Antibody substitutions against a response regulator domain

The site posed a mixed chemical problem: a hydrophobic patch of leucine and alanine lay on a helix directly beside lysine, arginine and aspartate, so a binder had to cover a greasy surface while accommodating its charged neighbours. The target was a response regulatory domain-containing protein from Bacteroidales, and the binder was an antibody Fv. All structures and outcomes here were computed, and none was checked by experiment.

Target sequence: MEPEKRPIILIAEDDESNYLLLFALLKRDYQIIHAHDGIEAIQLFKNFPPDAILMDIKMPHMDGLTAMQTIREIDHDIPIIVVSAYAYEQDKQTAYSCGCNAYIMKPVDAKKLTSTISLLLSIKEHHISIH

Starting design: VH: QVQLQESGAGLVKPSETLSLTCGVAGGSIRGYWWSWIRQPPGKGLEWIGEIDDSGSTDYNPSLKSRVTISVDTSKSQFSLKLSSVTAADTAVYYCARGGTGPGLSLAFLYWGQGTLVTVSS VL: DIQMTQSPSILSASVGDRVTITCRASQSGVIGPAWYQQKPGKAPTLVIYDADTLASGVPSRFSGTESGTEFTLTISSLQPDDFATYYCQQLFIDLITFGQGTKLEIK

A model of the two together, with the target as the first chain:
């Protein structure tokens, strides 16, 4: 029997084109909740707890690092994948220190994103480095 | 094992509406996106559109003005209506669903056997 | 407007030949390229998904590759059962498109 529920992914992304790409890639395997900034990400996380979060760093009103730190005060274990235009080592280290479990550089590689989500939802390999 | 079967009239008059139903057996209709795909005789495949169990739809822009896809979860069915048909709409019509999991969900793993619809006066 | 250009339209080959079928997307941003085999009077069957992954039960003589906007299907040693029509498929945002098809015929 096929499960009736799909895992819920919260996507925090302010750019509509980036969001639409992620949605088209993931909508057949996951239920999607969309946050347009860090404040909305926290509100949706509290009201509709997801199974994992895709978090852009650069967003209006509250950036993804601040939002992630706030979520970590509430839920230490939820998988958070940072999706960022910048892949400099210090930016990755900062994101990990704020509580992400993986860091994916834009433009998003579809196979890498989907395999990372699957791996983290299996819950046993949170600190597998990406790349 | 999920099974799909198309049904409906095989002959439709020009300017009328083509109407087909896909029955879903051996699995749940919920939690998936369901597609209609057609193939004119001797020609290639054309995606018409898709629907999920909440009733959300995406249509091929070339057909969007004439297409309505609907779902009835209580009957485990989804349907196609194509209005104002012409001879160009003569085709084998398939219903289809993607697989499960990353990558495979973007491809059509399950197909009905197809039903020919002829548009003729 | 995104399109798939599939070539060749017709391919004549003999059992044992290595054959390659190509699809080219008109734009970047294509995700999940797939390949289908179709025999007369039958629905298509999935051969390759996600550019290079064999569908369950597909012989290892089939392979797929991706380079930029170009996607290829290769049959390394053609068998009698492989004579059919092949279609590529891509997804661009919410639009699914198929190539025009390649009829693989016995020579």
């Amino acid at each position: 029997m096929e499960p009736e529920k799909r895992p819920i992914i919260l996507i925090a992304e302010d750019d509509e084109s980036n969001y639409l790409l992620l949605f088209a890639l993931l909508k057949r395997d996951y239920q999607i909740i969309h946050a347009h900034d860090g404040i909305e990400a926290i509100q949706l996380f509290k009201n509709f707890p997801p199974d994992a979060i895709l978090m852009d760093i650069k967003m209006p009103h509250m950036d993804g690092l601040t939002a992630m730190q706030t979520i970590r005060e509430i839920d230490h274990d939820i998988p958070i994948i940072v999706v960022s235009a910048y892949a400099y080592e210090q930016d990755k280290q900062t994101a990990y220190s704020c509580g992400c479990n993986a860091y994916i550089m834009k433009p998003v590689d579809a196979k890498k994103l989907t395999s990372t989500i699957s791996l983290l939802l299996s819950i046993k390999e949170h600190h597998i480095s990406i790349h | 094992q999920v099974q799909l079967q198309e049904s409906g009239a095989g002959l439709v008059k020009p300017s009328e509406t083509l109407s087909l139903t896909c029955g879903v057996a051996g699995g749940s209709i919920r939690g998936y996106w369901w597609s209609w795909i057609r193939q004119p005789p001797g020609k290639g495949l054309e995606w018409i559109g898709e629907i999920d169990d909440s009733g959300s739809t995406d249509y091929n822009p070339s057909l969007k003005s004439r297409v309505t896809i609907s779902v009835d979860t209580s009957k485990s069915q989804f349907s196609l209506k194509l209005s104002s048909v012409t001879a160009a709409d003569t085709a084998v019509y398939y219903c289809a669903r993607g697989g499960t999991g990353p990558g495979l969900s973007l491809a059509f793993l399950y197909w009905g056997q197809g039903t020919l619809v002829t548009v003729s006066s | 407007d995104i399109q798939m250009t599939q070539s060749p339209s017709i391919l004549s080959a003999s059992v044992g030949d290595r054959v390659t079928i190509t699809c080219r997307a008109s734009q970047s941003g294509v995700i999940g390229p797939a390949w289908y085999q179709q025999k007369p009077g039958k629905a298509p069957t999935l051969v390759i998904y996600d550019a290079d992954t064999l569908a369950s039960g597909v012989p290892s003589r089939f392979s797929g590759t991706e380079s930029g906007t170009e996607f290829t299907l290769t049959i390394s040693s053609l068998q009698p059962d492989d004579f059919a029509t092949y279609y590529c498929q891509q997804l661009f945002i919410d639009l699914i498109t198929f190539g025009q098809g390649t009829k693989l015929e016995i020579k």

Numbering runs sequentially along each chain. At the start, heavy Trp33 lay against target Lys27 and Arg28, heavy Glu50 formed salt bridges with both, and heavy Asp58 also paired with Lys27. CDR-H3 reached target Asp29 and Thr114, while the light chain met target Leu25 and Lys111. Each design was compared with its parent, the best design up to that point.

The first substitution was heavy Tyr32 to His, at a CDR-H1 position with no steady target contact. It was predicted to stabilize the complex greatly, and this design became the parent. His32 made no steady contact either, but light Leu91 now rested on target Ala24. The contacts did not explain so large a gain.

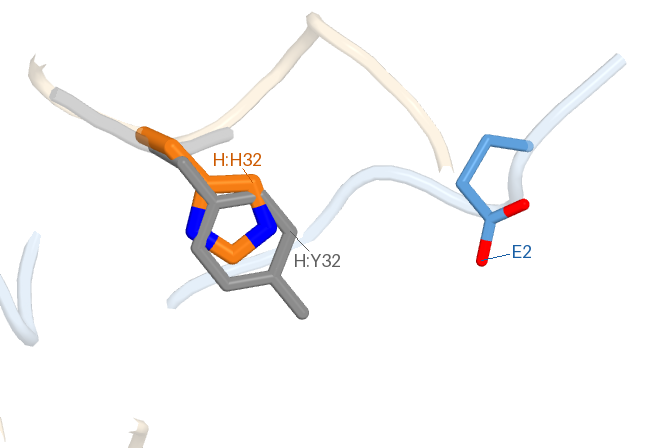
Heavy Tyr32 to His near target Glu2, with the old side chain gray, the new one orange and the target blue. Dashes in these pictures mark polar contacts in a single prediction; some don't hold up in repeat predictions, and the text doesn't count them.

Next, heavy Ser28 to Leu was paired with heavy Pro102 to Thr. The CDR-H1 serine had grazed target Glu2, and the CDR-H3 proline had sat against target Thr114. The design was predicted to bind far worse. It could not be placed reliably on the target, and either substitution might have been responsible.

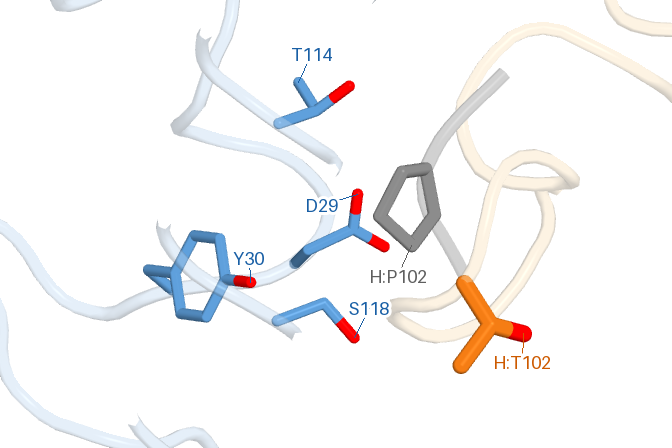
Heavy Pro102 to Thr, with target Asp29, Tyr30, Thr114 and Ser118.

Heavy Pro102 to Leu came with light Ile31 to Leu, in CDR-L1, where isoleucine had touched target Leu25. Predicted binding fell sharply, and no dependable binding mode emerged. The light-chain exchange was conservative, which made the proline the likelier cause.

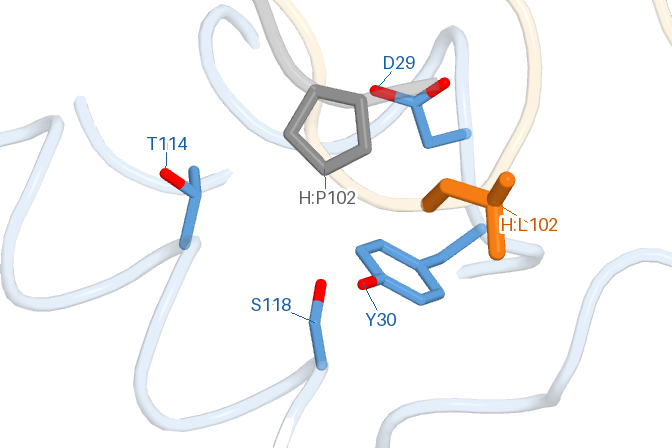
Heavy Pro102 to Leu, overlaid on the parent's pose near target Asp29 and Thr114.

Another design combined heavy Ser28 to Asn with light Ile93 to Leu and light Asp94 to Glu. In CDR-L3, Ile93 had leaned on target Leu20 and Asp94 had brushed target Ala24. Predicted binding was essentially unchanged, so the parent stayed. Heavy Asn28 hydrogen-bonded to target Glu4, heavy His32 and Arg97 engaged target Glu2, and light Leu93 also reached target Leu21, but the backbone hydrogen bond from heavy Gly31 to target Arg6 was lost. Gains and losses may have cancelled.

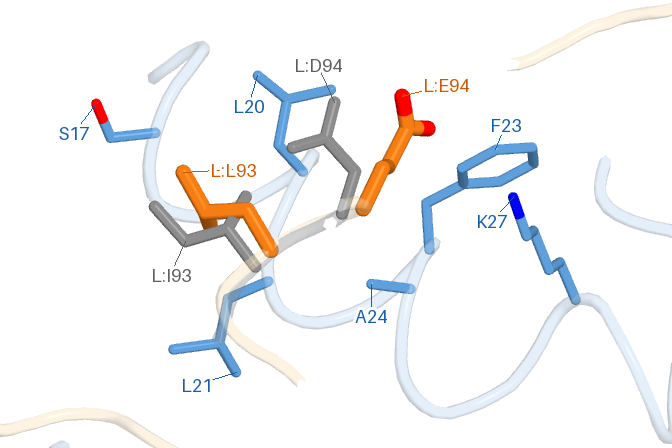
Light Ile93 to Leu and Asp94 to Glu, with target Leu20, Leu21 and Ala24.

Heavy Pro102 to Gly and light Leu91 to Met replaced residues resting on target Thr114 and Ala24, respectively. Together they were predicted to destabilize the complex. Gly102 only grazed target Asp29, and Met91 only grazed target Ala24 and Arg28, suggesting looser packing at both sites.

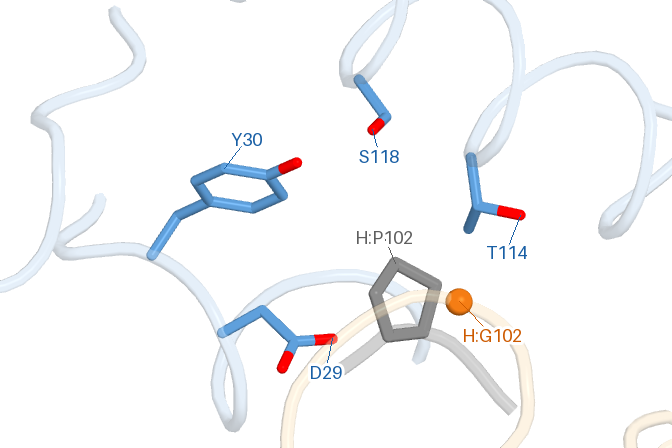
Heavy Pro102 to Gly, with target Asp29 and Thr114.

Heavy Pro102 to Trp was tried with light Asp50 to Gln, in CDR-L2, where aspartate had lain against target Lys111. The pair was predicted to bind far worse, without a reliable pose. The indole may have been too bulky beside target Thr114, although its effect was not isolated.

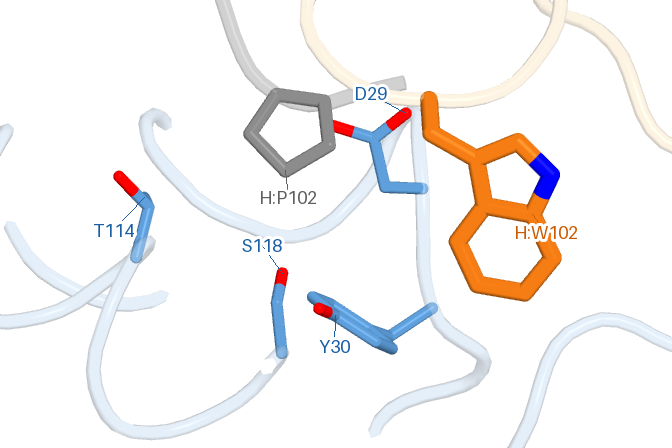
Heavy Pro102 to Trp, overlaid on the parent's pose near target Asp29 and Thr114.

Heavy Pro102 to Thr was then made alone, again at the contact with target Thr114. It was predicted to destabilize the complex severely, leaving no well-defined pose. Since even this modest side chain sufficed, proline probably supplied both a compact packing surface and a restraint on the CDR-H3 backbone.

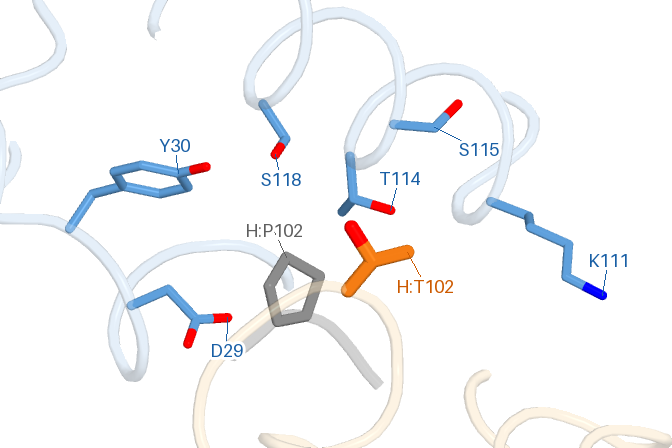
Heavy Pro102 to Thr, with target Asp29, Lys111 and Thr114.

In CDR-H2, heavy Asp58 to Pro replaced a salt-bridge partner of target Lys27, while heavy Thr100 to Asp changed a residue that had skimmed target Asp29. This design was predicted to bind better and became the parent. Pro58 scarcely reached Lys27 and Asp100 had no steady contact, but heavy Pro102 now pressed against target Asp29 and heavy Ser105 against target Arg28. CDR-H3 may have seated more closely, through either substitution.

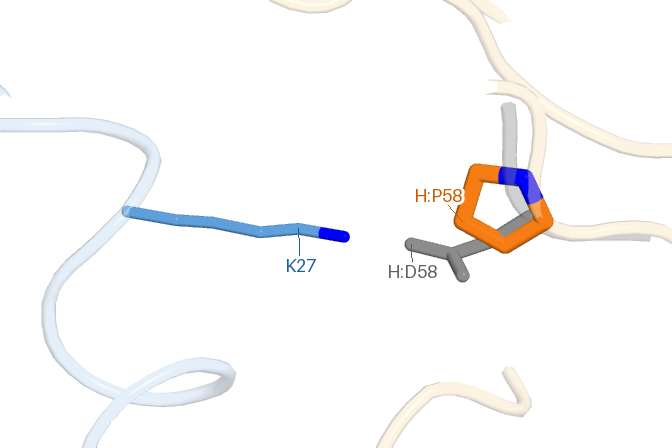
Heavy Asp58 to Pro, with target Lys27.

The same positions, now making little contact, received heavy Pro58 to Asp and heavy Asp100 to Ser. The result was predicted to bind worse. The salt bridge to target Lys27 returned, but the new CDR-H3 packing disappeared, so the bridge apparently did not compensate for the other changes.

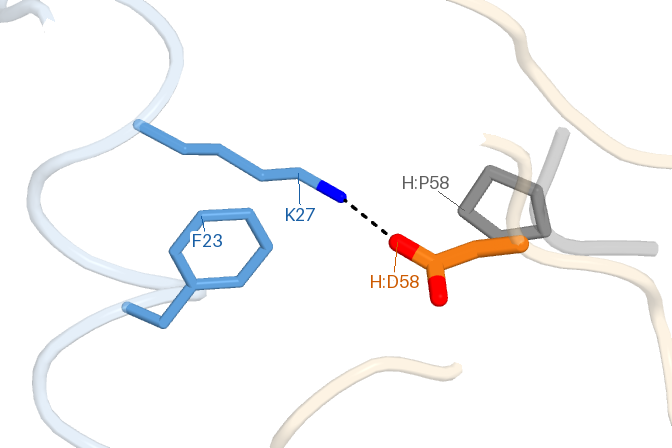
Heavy Pro58 to Asp, with target Phe23 and Lys27.

Light Asp50 to His altered a residue that had met target Lys111 through packing and a backbone hydrogen bond. It was predicted to destabilize the complex. Histidine kept both contacts, so the cost plausibly came from losing negative charge near the lysine.

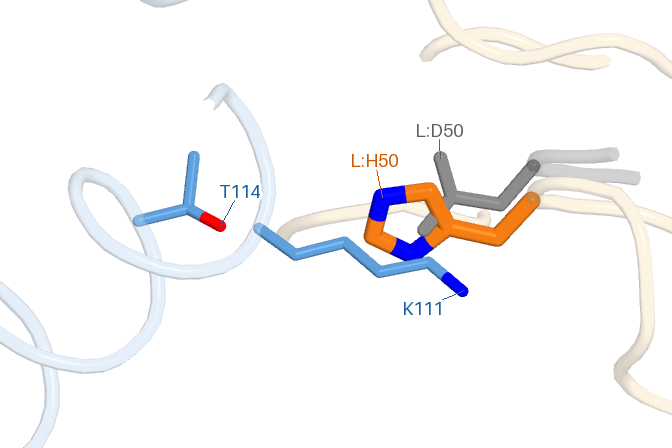
Light Asp50 to His, with target Lys111 and Thr114.

Heavy Leu106 to Lys changed a CDR-H3 side chain lying against target Arg28. Binding was predicted to be far worse, and the Fv had no reliable placement. Putting a positive charge beside arginine, in place of a hydrophobic contact, was the likely reason.

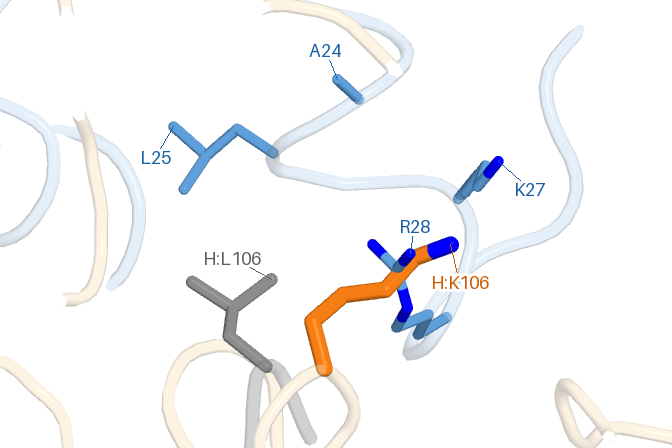
Heavy Leu106 to Lys, overlaid on the parent's pose near target Leu25 and Arg28.

The heavy chain next took Ser28 to Phe, Gly101 to Asn and Pro102 to Lys. Ser28 had touched target Pro3, Gly101 had made a backbone hydrogen bond to target Asp29, and Pro102 had covered target Asp29 and Thr114. A large destabilization was predicted, with no trustworthy pose. Losing the proline could have accounted for it, leaving the other substitutions unjudged.

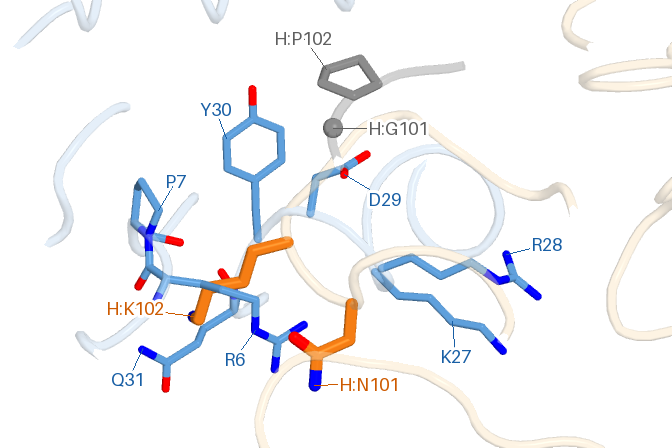
Heavy Gly101 to Asn and Pro102 to Lys, overlaid on the parent's pose near target Arg28, Asp29 and Tyr30.

Heavy Glu50 to Ala replaced the CDR-H2 carboxylate that had bridged target Lys27 and Arg28. On its own it was predicted to bind far worse. No convincing pose remained, consistent with those basic side chains needing a countercharge when covered.

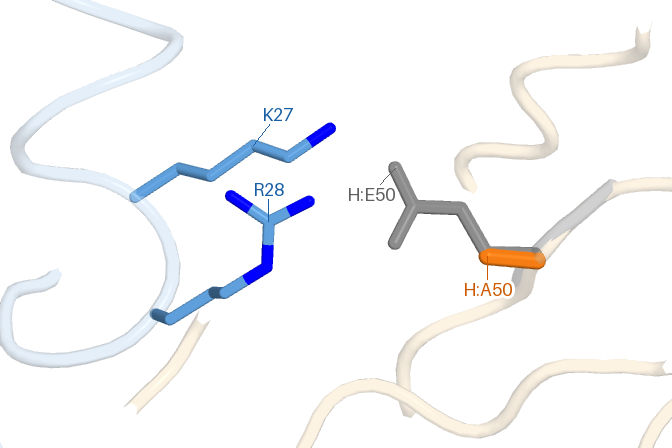
Heavy Glu50 to Ala, overlaid on the parent's pose near target Lys27 and Arg28.

Heavy Ser105 to Asp changed a residue that had touched target Arg28 and hydrogen-bonded to target Asp29. The complex was predicted to be much less stable, and its geometry became uncertain. A carboxylate cannot donate a hydrogen bond as serine can, and it probably repelled Asp29.

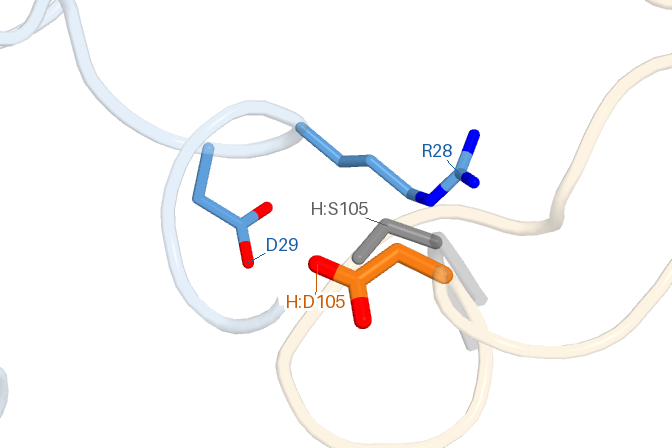
Heavy Ser105 to Asp, with target Arg28 and Asp29.

Light Ile31 to Met and light Leu91 to Lys changed the residues over target Leu25 and Ala24, respectively. This design was predicted to bind far worse and lacked a dependable pose. Burying lysine against the hydrophobic patch seemed the likelier cause, but the two were not separated.

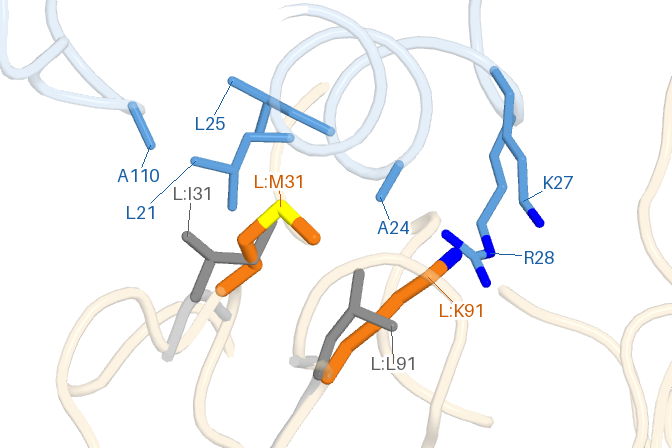
Light Ile31 to Met and Leu91 to Lys, overlaid on the parent's pose near target Ala24 and Leu25.

Heavy Pro58 to Asp was combined with light Ile31 to Gly and light Ile93 to Val. The proline had grazed target Lys27, and the isoleucines had rested on target Leu25 and Leu20, respectively. The combination was predicted to stabilize the complex and became the parent. Asp58 regained its salt bridge, although heavy Ser105 lost its packing against target Arg28. Light Gly31 made only glancing contact, light Val30 took over at target Leu25, and light Val93 met target Leu20 and Leu21. Smaller side chains may have let the light-chain loops settle onto the patch, but no single substitution could be credited.

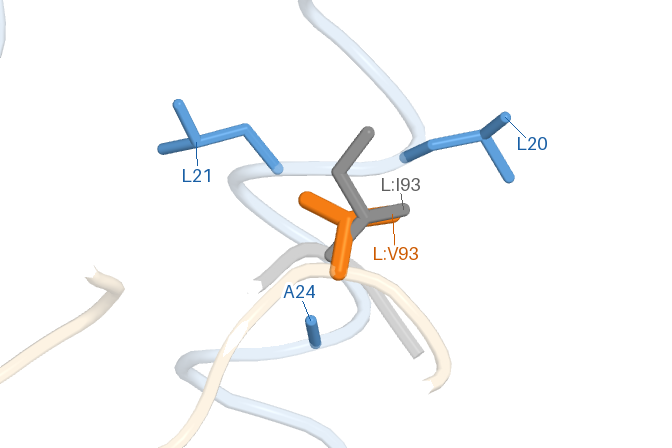
Light Ile93 to Val, with target Leu20, Leu21 and Ala24.

Heavy Ser105 to Tyr, heavy Leu106 to Trp and light Asp50 to Tyr were made together. Ser105 had hydrogen-bonded to target Asp29, Leu106 had lightly touched target Ala24, Leu25 and Arg28, and Asp50 had engaged target Lys111. The design was predicted to bind far worse, with no reliable pose. The aromatic rings probably crowded the interface and displaced polar interactions.

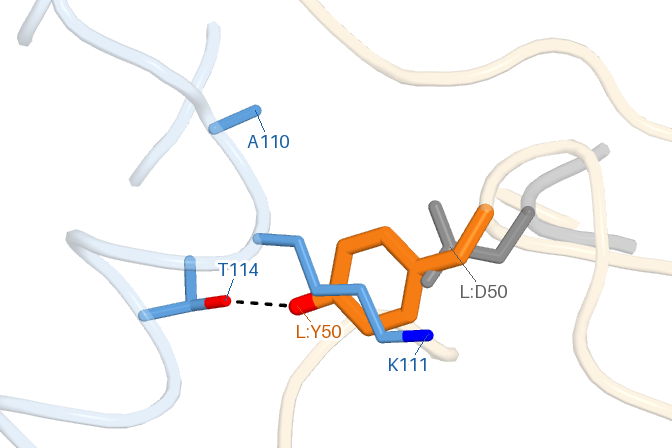
Light Asp50 to Tyr, with target Ala110, Lys111 and Thr114.

The best design overall carried heavy Tyr32 to His, heavy Thr100 to Asp, light Ile31 to Gly and light Ile93 to Val, with heavy Asp58 restored. Its interface was modelled with confidence, and it was predicted to bind far better than the start.

Final design: VH: QVQLQESGAGLVKPSETLSLTCGVAGGSIRGHWWSWIRQPPGKGLEWIGEIDDSGSTDYNPSLKSRVTISVDTSKSQFSLKLSSVTAADTAVYYCARGGDGPGLSLAFLYWGQGTLVTVSS VL: DIQMTQSPSILSASVGDRVTITCRASQSGVGGPAWYQQKPGKAPTLVIYDADTLASGVPSRFSGTESGTEFTLTISSLQPDDFATYYCQQLFVDLITFGQGTKLEIK

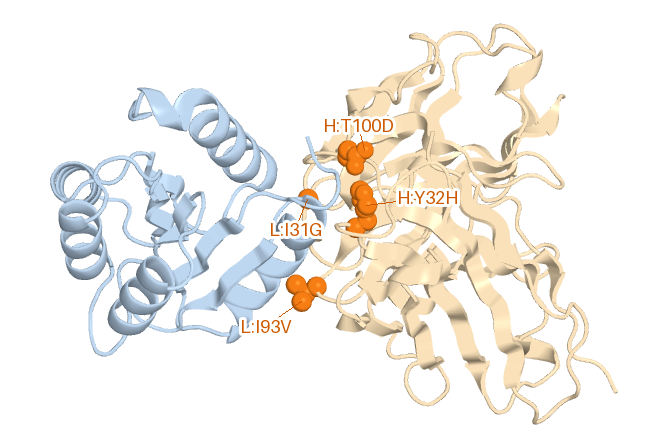
The final complex, with the target pale blue, the binder pale orange and side chains that differ from the start as orange spheres.

The predictions favored a binder that met the target's basic residues with acids: heavy Glu50, flanked by Trp33 and Asp58, at target Lys27 and Arg28, and light Asp50 and Asp52 at target Lys111. Heavy Asp58 appeared more negotiable than Glu50. Around target Asp29 and Thr114, they favored a compact CDR-H3, with the backbone of heavy Gly101, the ring of Pro102 and the hydroxyl of Ser105. The patch of target Leu20, Leu21, Ala24 and Leu25 suited modest aliphatic side chains such as light Val30 and Val93, and histidine was preferred to tyrosine at heavy position 32 despite making no steady contact. The predictions argued against replacing heavy Pro102 or Glu50, against placing like charges beside target Arg28 or Asp29 and, less certainly, against adding bulky aromatics within the interface.